Changing a minibinder against a Pirellulales DUF1877 protein

The target was a DUF1877 domain-containing protein from Pirellulales.

Target sequence: MACRGVHFALTDEQRNQLLALVESQGDVIEFIQEDIEEQWDTEWLCETDKAWDAIHRCLTDGTLSEDDSTPFHWCVLNGSQMYVGDDYVVSFVDVPNVKQVSEAIAPLSESEFRSRYDAIDQEDYGMPLSDEDFEYTWSYFSALRDLFSRAATANRSVLFSVDQ

Starting binder: RYRRYLKEVLRVVEQEFPKYRRNFSPDDMEEIVQEVLERVARRDEEIDEMNDEEFRKFLRRVVRRVIRYYRPPR

The structures were generated by a model and the binding effects predicted from them, so nothing here was measured.

The first design made the change R43F in the binder's second helix. The starting binder had no reliable placement on the target, so R43 had no known partners. Carrying R43F, the binder was predicted to be essentially unchanged in binding. It still could not be placed, leaving no contacts to interpret, and the starting sequence remained the parent.

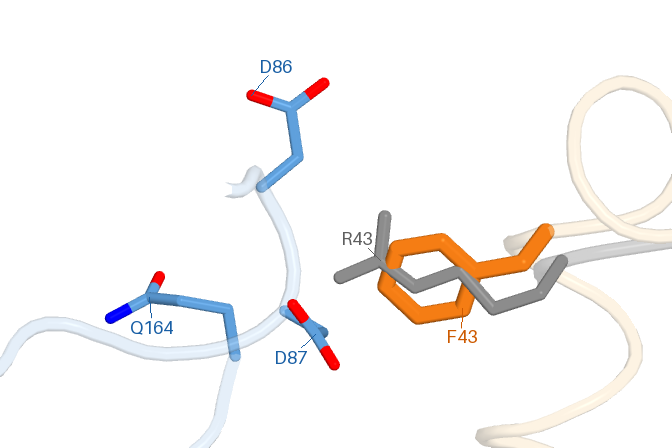
R43F near target D86, D87 and Q164, with the old side chain in gray, the new one in orange and target residues in blue. The close-ups each come from a single predicted structure, whose polar contacts are dashed; the discussion ignores those that don't recur across predictions.

Next came F58W, in the third helix, where the phenylalanine likewise had no contacts that could be trusted. With F58W, the binder was expected to bind more tightly, and it now settled into a defined position. W58 only grazed target D87. Tryptophan is larger than phenylalanine and can donate a hydrogen bond, which may suit a spot beside an aspartate, but so light a touch hardly explains the gain. This design became the parent.

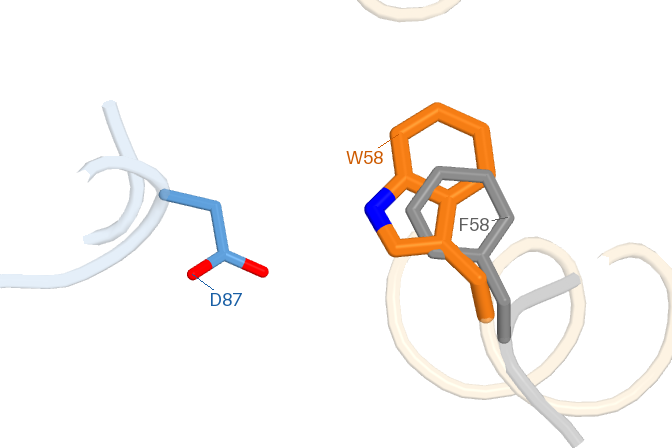
F58W with target D87.

R43K returned to position 43. In the new parent, R43 lay against target D86 and D87, formed a salt bridge with D86 and hydrogen-bonded to the backbone of D86 and Q164. One would expect the R43K variant to bind more weakly than the parent. Lysine kept only the salt bridge. Binder R42 also lost its hydrogen bond to target Q164, although binder R71 came to rest on target R4. Positive charge alone was apparently not enough here, and the change was dropped.

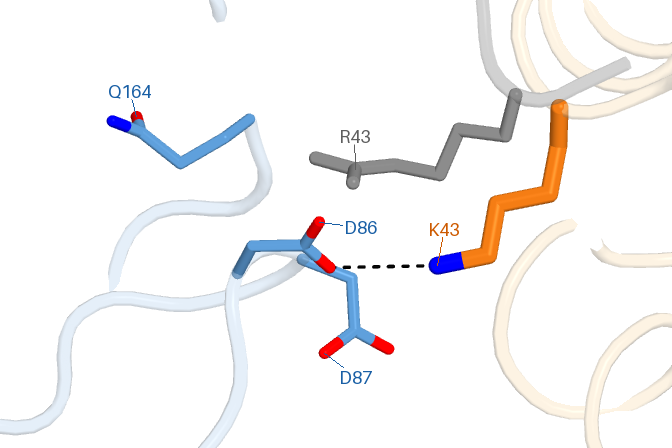
R43K with target D86, D87 and Q164.

R68Q changed a third-helix arginine that formed salt bridges with target E37 and E38, hydrogen-bonded to the E37 backbone and packed against E37 and W40. Carrying R68Q, the binder was predicted to be impaired in binding, and the model could no longer place it reliably. Glutamine is shorter and neutral, so it probably could not replace a positive charge held between neighboring glutamates. The parent stayed.

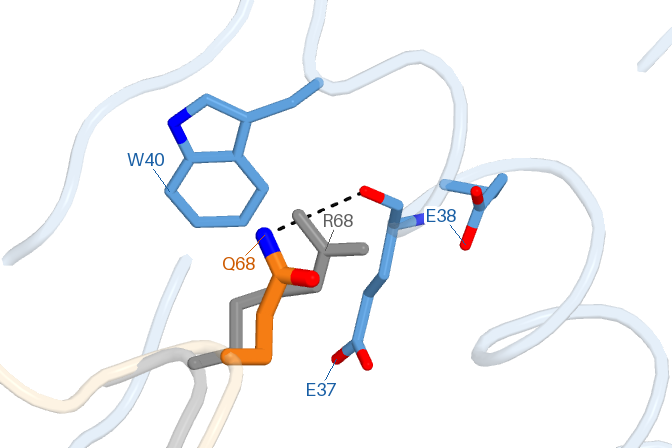
R68Q with target E37, E38 and W40.

R61L lay earlier on the same helix. R61 paired with target D27, leaned on I29 and made a backbone hydrogen bond with Q33. With R61L, the binder was expected to bind far less tightly, and no dependable complex emerged. Leucine might seem a natural neighbor for an isoleucine, but it cannot form a salt bridge. Arginine likely served both needs, packing with its long stem while its tip reached the aspartate. R61 was kept.

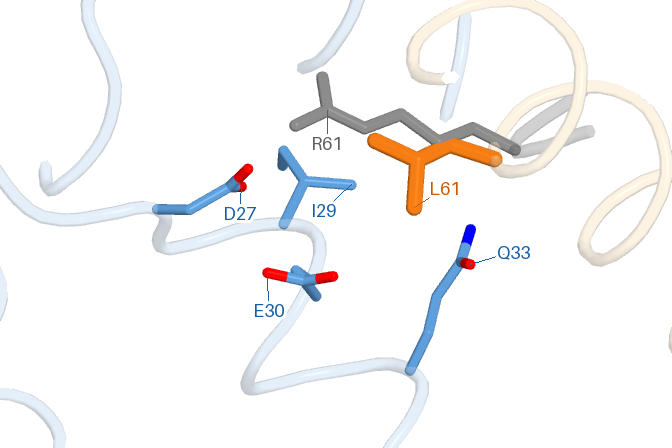
R61L with target D27, I29, E30 and Q33.

E38R reversed a charge on the binder's second helix, where the glutamate rested against target M1. One would expect the E38R variant to bind more weakly than the parent. Its position on the target became uncertain, which the contact with M1 does little to explain. One possibility is that another arginine crowded the like charges of binder R39 and R42. The change was set aside.

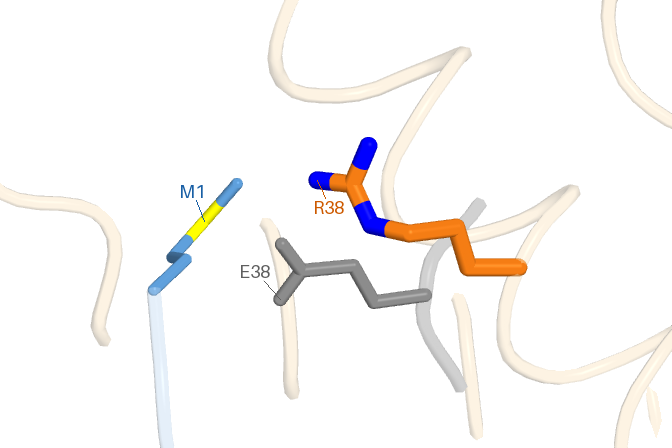
E38R with target M1.

R65Y replaced a well-connected residue of the third helix. R65 formed salt bridges with target E37 and D163, packed on Y88 and D163, and hydrogen-bonded to S161 and to the backbone of R4 and S161. Carrying R65Y, the binder was predicted to be impaired in binding, with no trustworthy placement. Tyrosine offers bulk and a hydroxyl, but this site seemed to need arginine's charge and its ability to donate hydrogen bonds in several directions. The parent was retained.

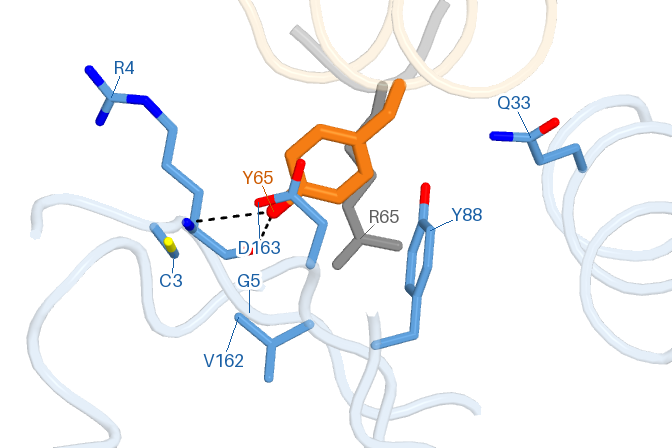
R65Y with target C3, R4, G5, Q33, Y88, V162 and D163.

R43F was then tried again, this time on the parent containing W58. Here R43 had its salt bridge to target D86, its packing on D86 and D87, and its hydrogen bonds to the D86 and Q164 backbone. With R43F, the binder was expected to bind much more tightly. The ring gave up the polar bonds but still lay against D86 and D87. Elsewhere, binder R61, Y69 and R71 gained packing on target Y88, E47 and D49, respectively. Binder Y69 lost a backbone hydrogen bond with target R4, and R71 lost its salt bridge to D49 but escaped the like charge of R4.

Lysine had kept the charge without the packing and fared worse, so covering this loop probably mattered more than pairing with it. The same change had made no apparent difference in the starting binder, perhaps because that binder had no settled position to improve. F58W+R43F became the parent.

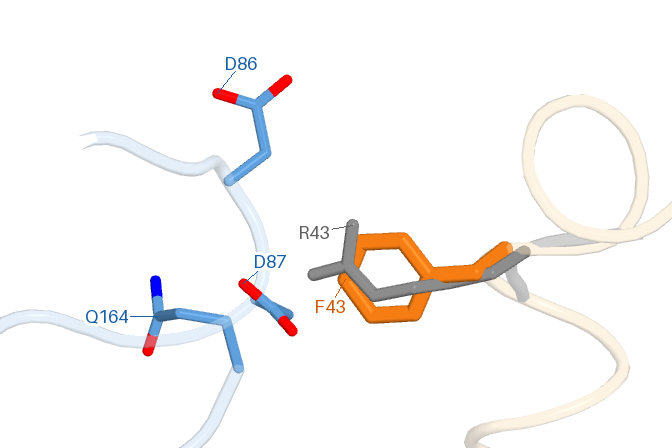
R43F with target D86, D87 and Q164.

R42Q altered the neighboring arginine, which touched target M1 and Q164, the two ends of the target sequence, and hydrogen-bonded to the Q164 backbone. One would expect the R42Q variant to bind far more weakly than the parent. The model found no convincing placement for it. Glutamine can also donate hydrogen bonds, so the missing ingredient was plausibly arginine's reach or its charge near an acidic surface. R42 stayed.

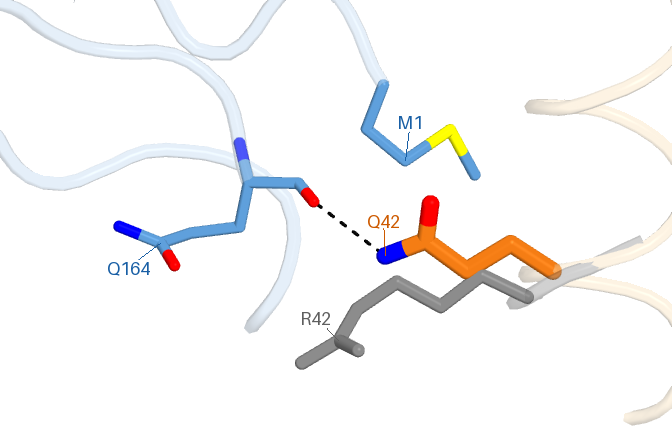
R42Q with target M1 and Q164.

Y69E came at the end of the third helix, where the tyrosine nestled among target R4, V6, E37, W40 and E47 and hydrogen-bonded to E37. Carrying Y69E, the binder was predicted to be severely impaired in binding, and it lost its defined position. The change removed a ring from a partly hydrophobic site and would put a negative charge near target E37 and E47. Either could account for the loss, and the tyrosine was kept.

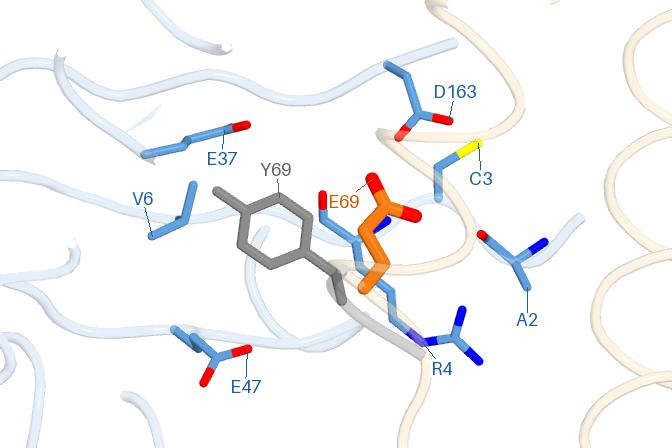
Y69E, laid onto the parent's pose, with target A2, C3, R4, V6, E37, E47 and D163.

R65Q revisited the arginine that bridged target E37 and D163, packed on Y88 and D163, and hydrogen-bonded to R4 and S161. With R65Q, the binder was expected to bind much less tightly. This variant could be placed, but glutamine merely rested on D163. Other contacts went too: binder R39 lost its hydrogen bond to target A2, R42 its packing on M1, and R61 its packing on Y88. Taken with the tyrosine result, this suggested that neutral polar groups could not substitute for R65, which may also have steadied its neighbors. The parent stood.

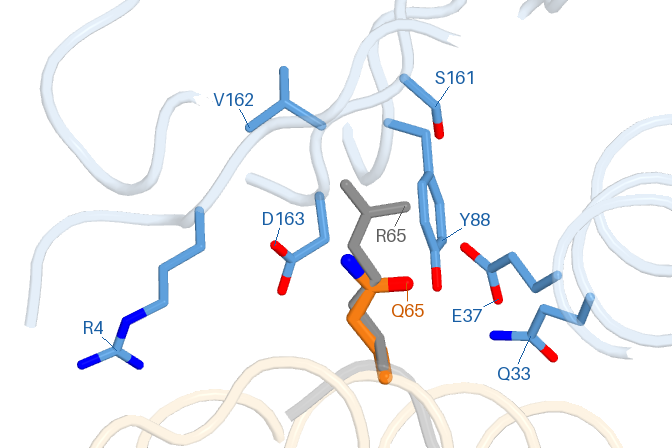
R65Q with target R4, Q33, E37, Y88, S161, V162 and D163.

R39L changed a second-helix arginine that packed on target M1, hydrogen-bonded to the A2 backbone and formed a salt bridge with D163. One would expect the R39L variant to bind far more weakly than the parent. No reliable complex was found. Leucine can make neither polar interaction, and whatever packing it offered apparently could not compensate. It was not carried forward.

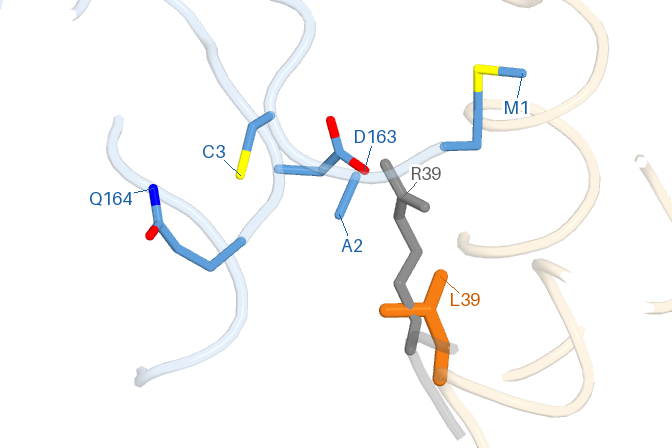
R39L with target M1, A2, C3, D163 and Q164.

D48E lengthened an acidic second-helix side chain that had no consistent contact with the target. Carrying D48E, the binder was predicted to be about unchanged in binding. Glutamate found no steady partner either, as seems reasonable for a conservative swap away from the interface. The parent remained the same.

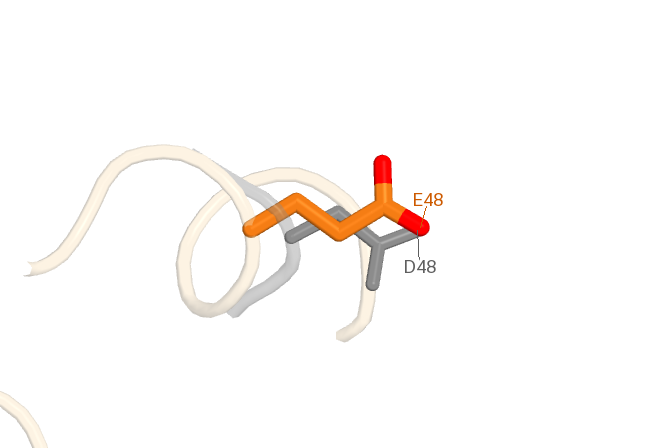
D48E, with no target residue close enough to be drawn.

R39K+V66H combined changes on the second and third helices. R39 contacted target M1, A2 and D163, while V66 had no lasting contact. With R39K+V66H, the binder was expected to bind more tightly. K39 preserved the salt bridge to D163 and traded M1 and A2 for Q164, packing against it and hydrogen-bonding to its backbone. H66 brushed target A2, R4 and D163. Neither change was tried alone, so the gain cannot be assigned to either. Still, the contrast with leucine fits a need for positive charge at position 39. Both changes entered the parent.

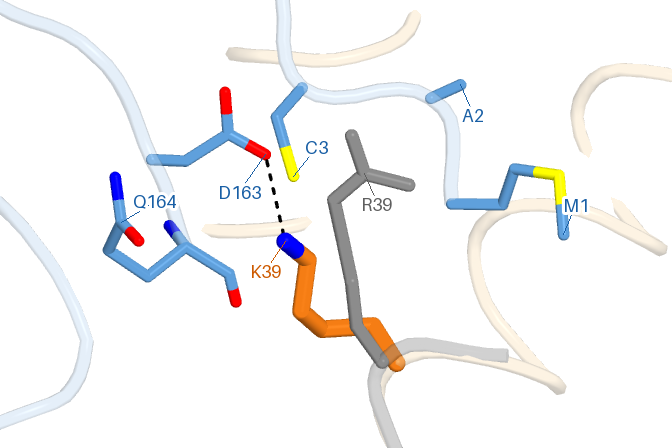
R39K with target M1, A2, C3, D163 and Q164.

Y70E fell in the loop after the third helix, where the tyrosine made only glancing contact with target R4. One would expect the Y70E variant to bind far more weakly than the parent. It could not be placed with confidence, a larger effect than that faint contact explains. The new charge may have been repelled by target E47, or the ring may have supported the binder's own structure. Y70 was retained.

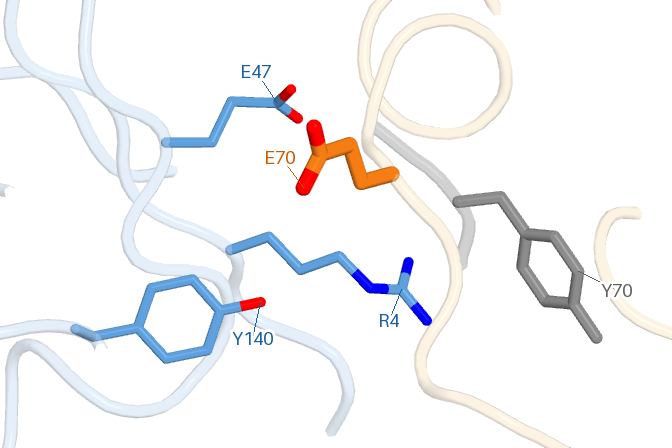
Y70E, laid onto the parent's pose, with target R4, E47 and Y140.

K57F replaced a third-helix lysine that formed a salt bridge with target D27. Carrying K57F, the binder was predicted to bind about as well as the parent. The ring only skimmed target D27 and E30, and binder R68 lost its salt bridge to target E37. The lysine's charge thus seemed dispensable, perhaps because binder R61 also paired with D27. The change was not adopted.

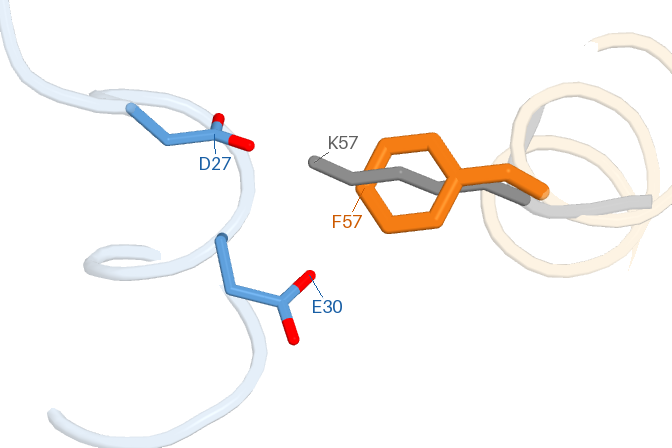
K57F with target D27 and E30.

The best design overall carried R39K+R43F+F58W+V66H. It was predicted to bind far better than the starting binder and had a confidently modelled interface, in which W58 hydrogen-bonded to target D87.

Final binder: RYRRYLKEVLRVVEQEFPKYRRNFSPDDMEEIVQEVLEKVARFDEEIDEMNDEEFRKWLRRVVRRHIRYYRPPR

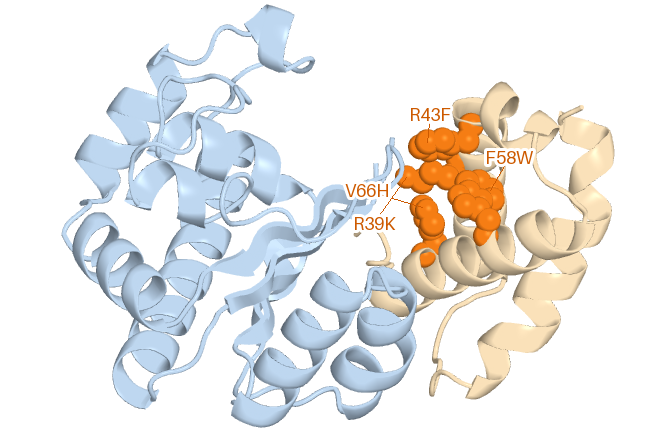
The whole final complex, with the target in pale blue, the binder in pale orange and the side chains that differ from the start as orange spheres.

For this target, the predictions favor long, positive side chains facing its acidic surface. On the binder's third helix, that means R61 at target D27, R65 between target E37 and D163, and R68 at target E37 and E38. Binder R60 and R64 also paired with target E34 in the final model, though neither was varied. On the second helix, they favor arginine or lysine at 39 for target D163, and arginine at 42 beside target Q164.

They also favor aromatic rings at particular spots: F43 over target D86 and D87, W58 beside target D87, and Y69 against target V6 and W40, along with Y70 for less clear reasons. Binder positions 48 and 57 tolerated the swaps tried, and H66 was favored only in company with K39. The changes to avoid, by these predictions, are neutral replacements at binder positions 39, 42, 61, 65 and 68, glutamate at 69 or 70, lysine at 43 and arginine at 38. Even on this acidic surface, positive charge appeared to help only where it was well placed.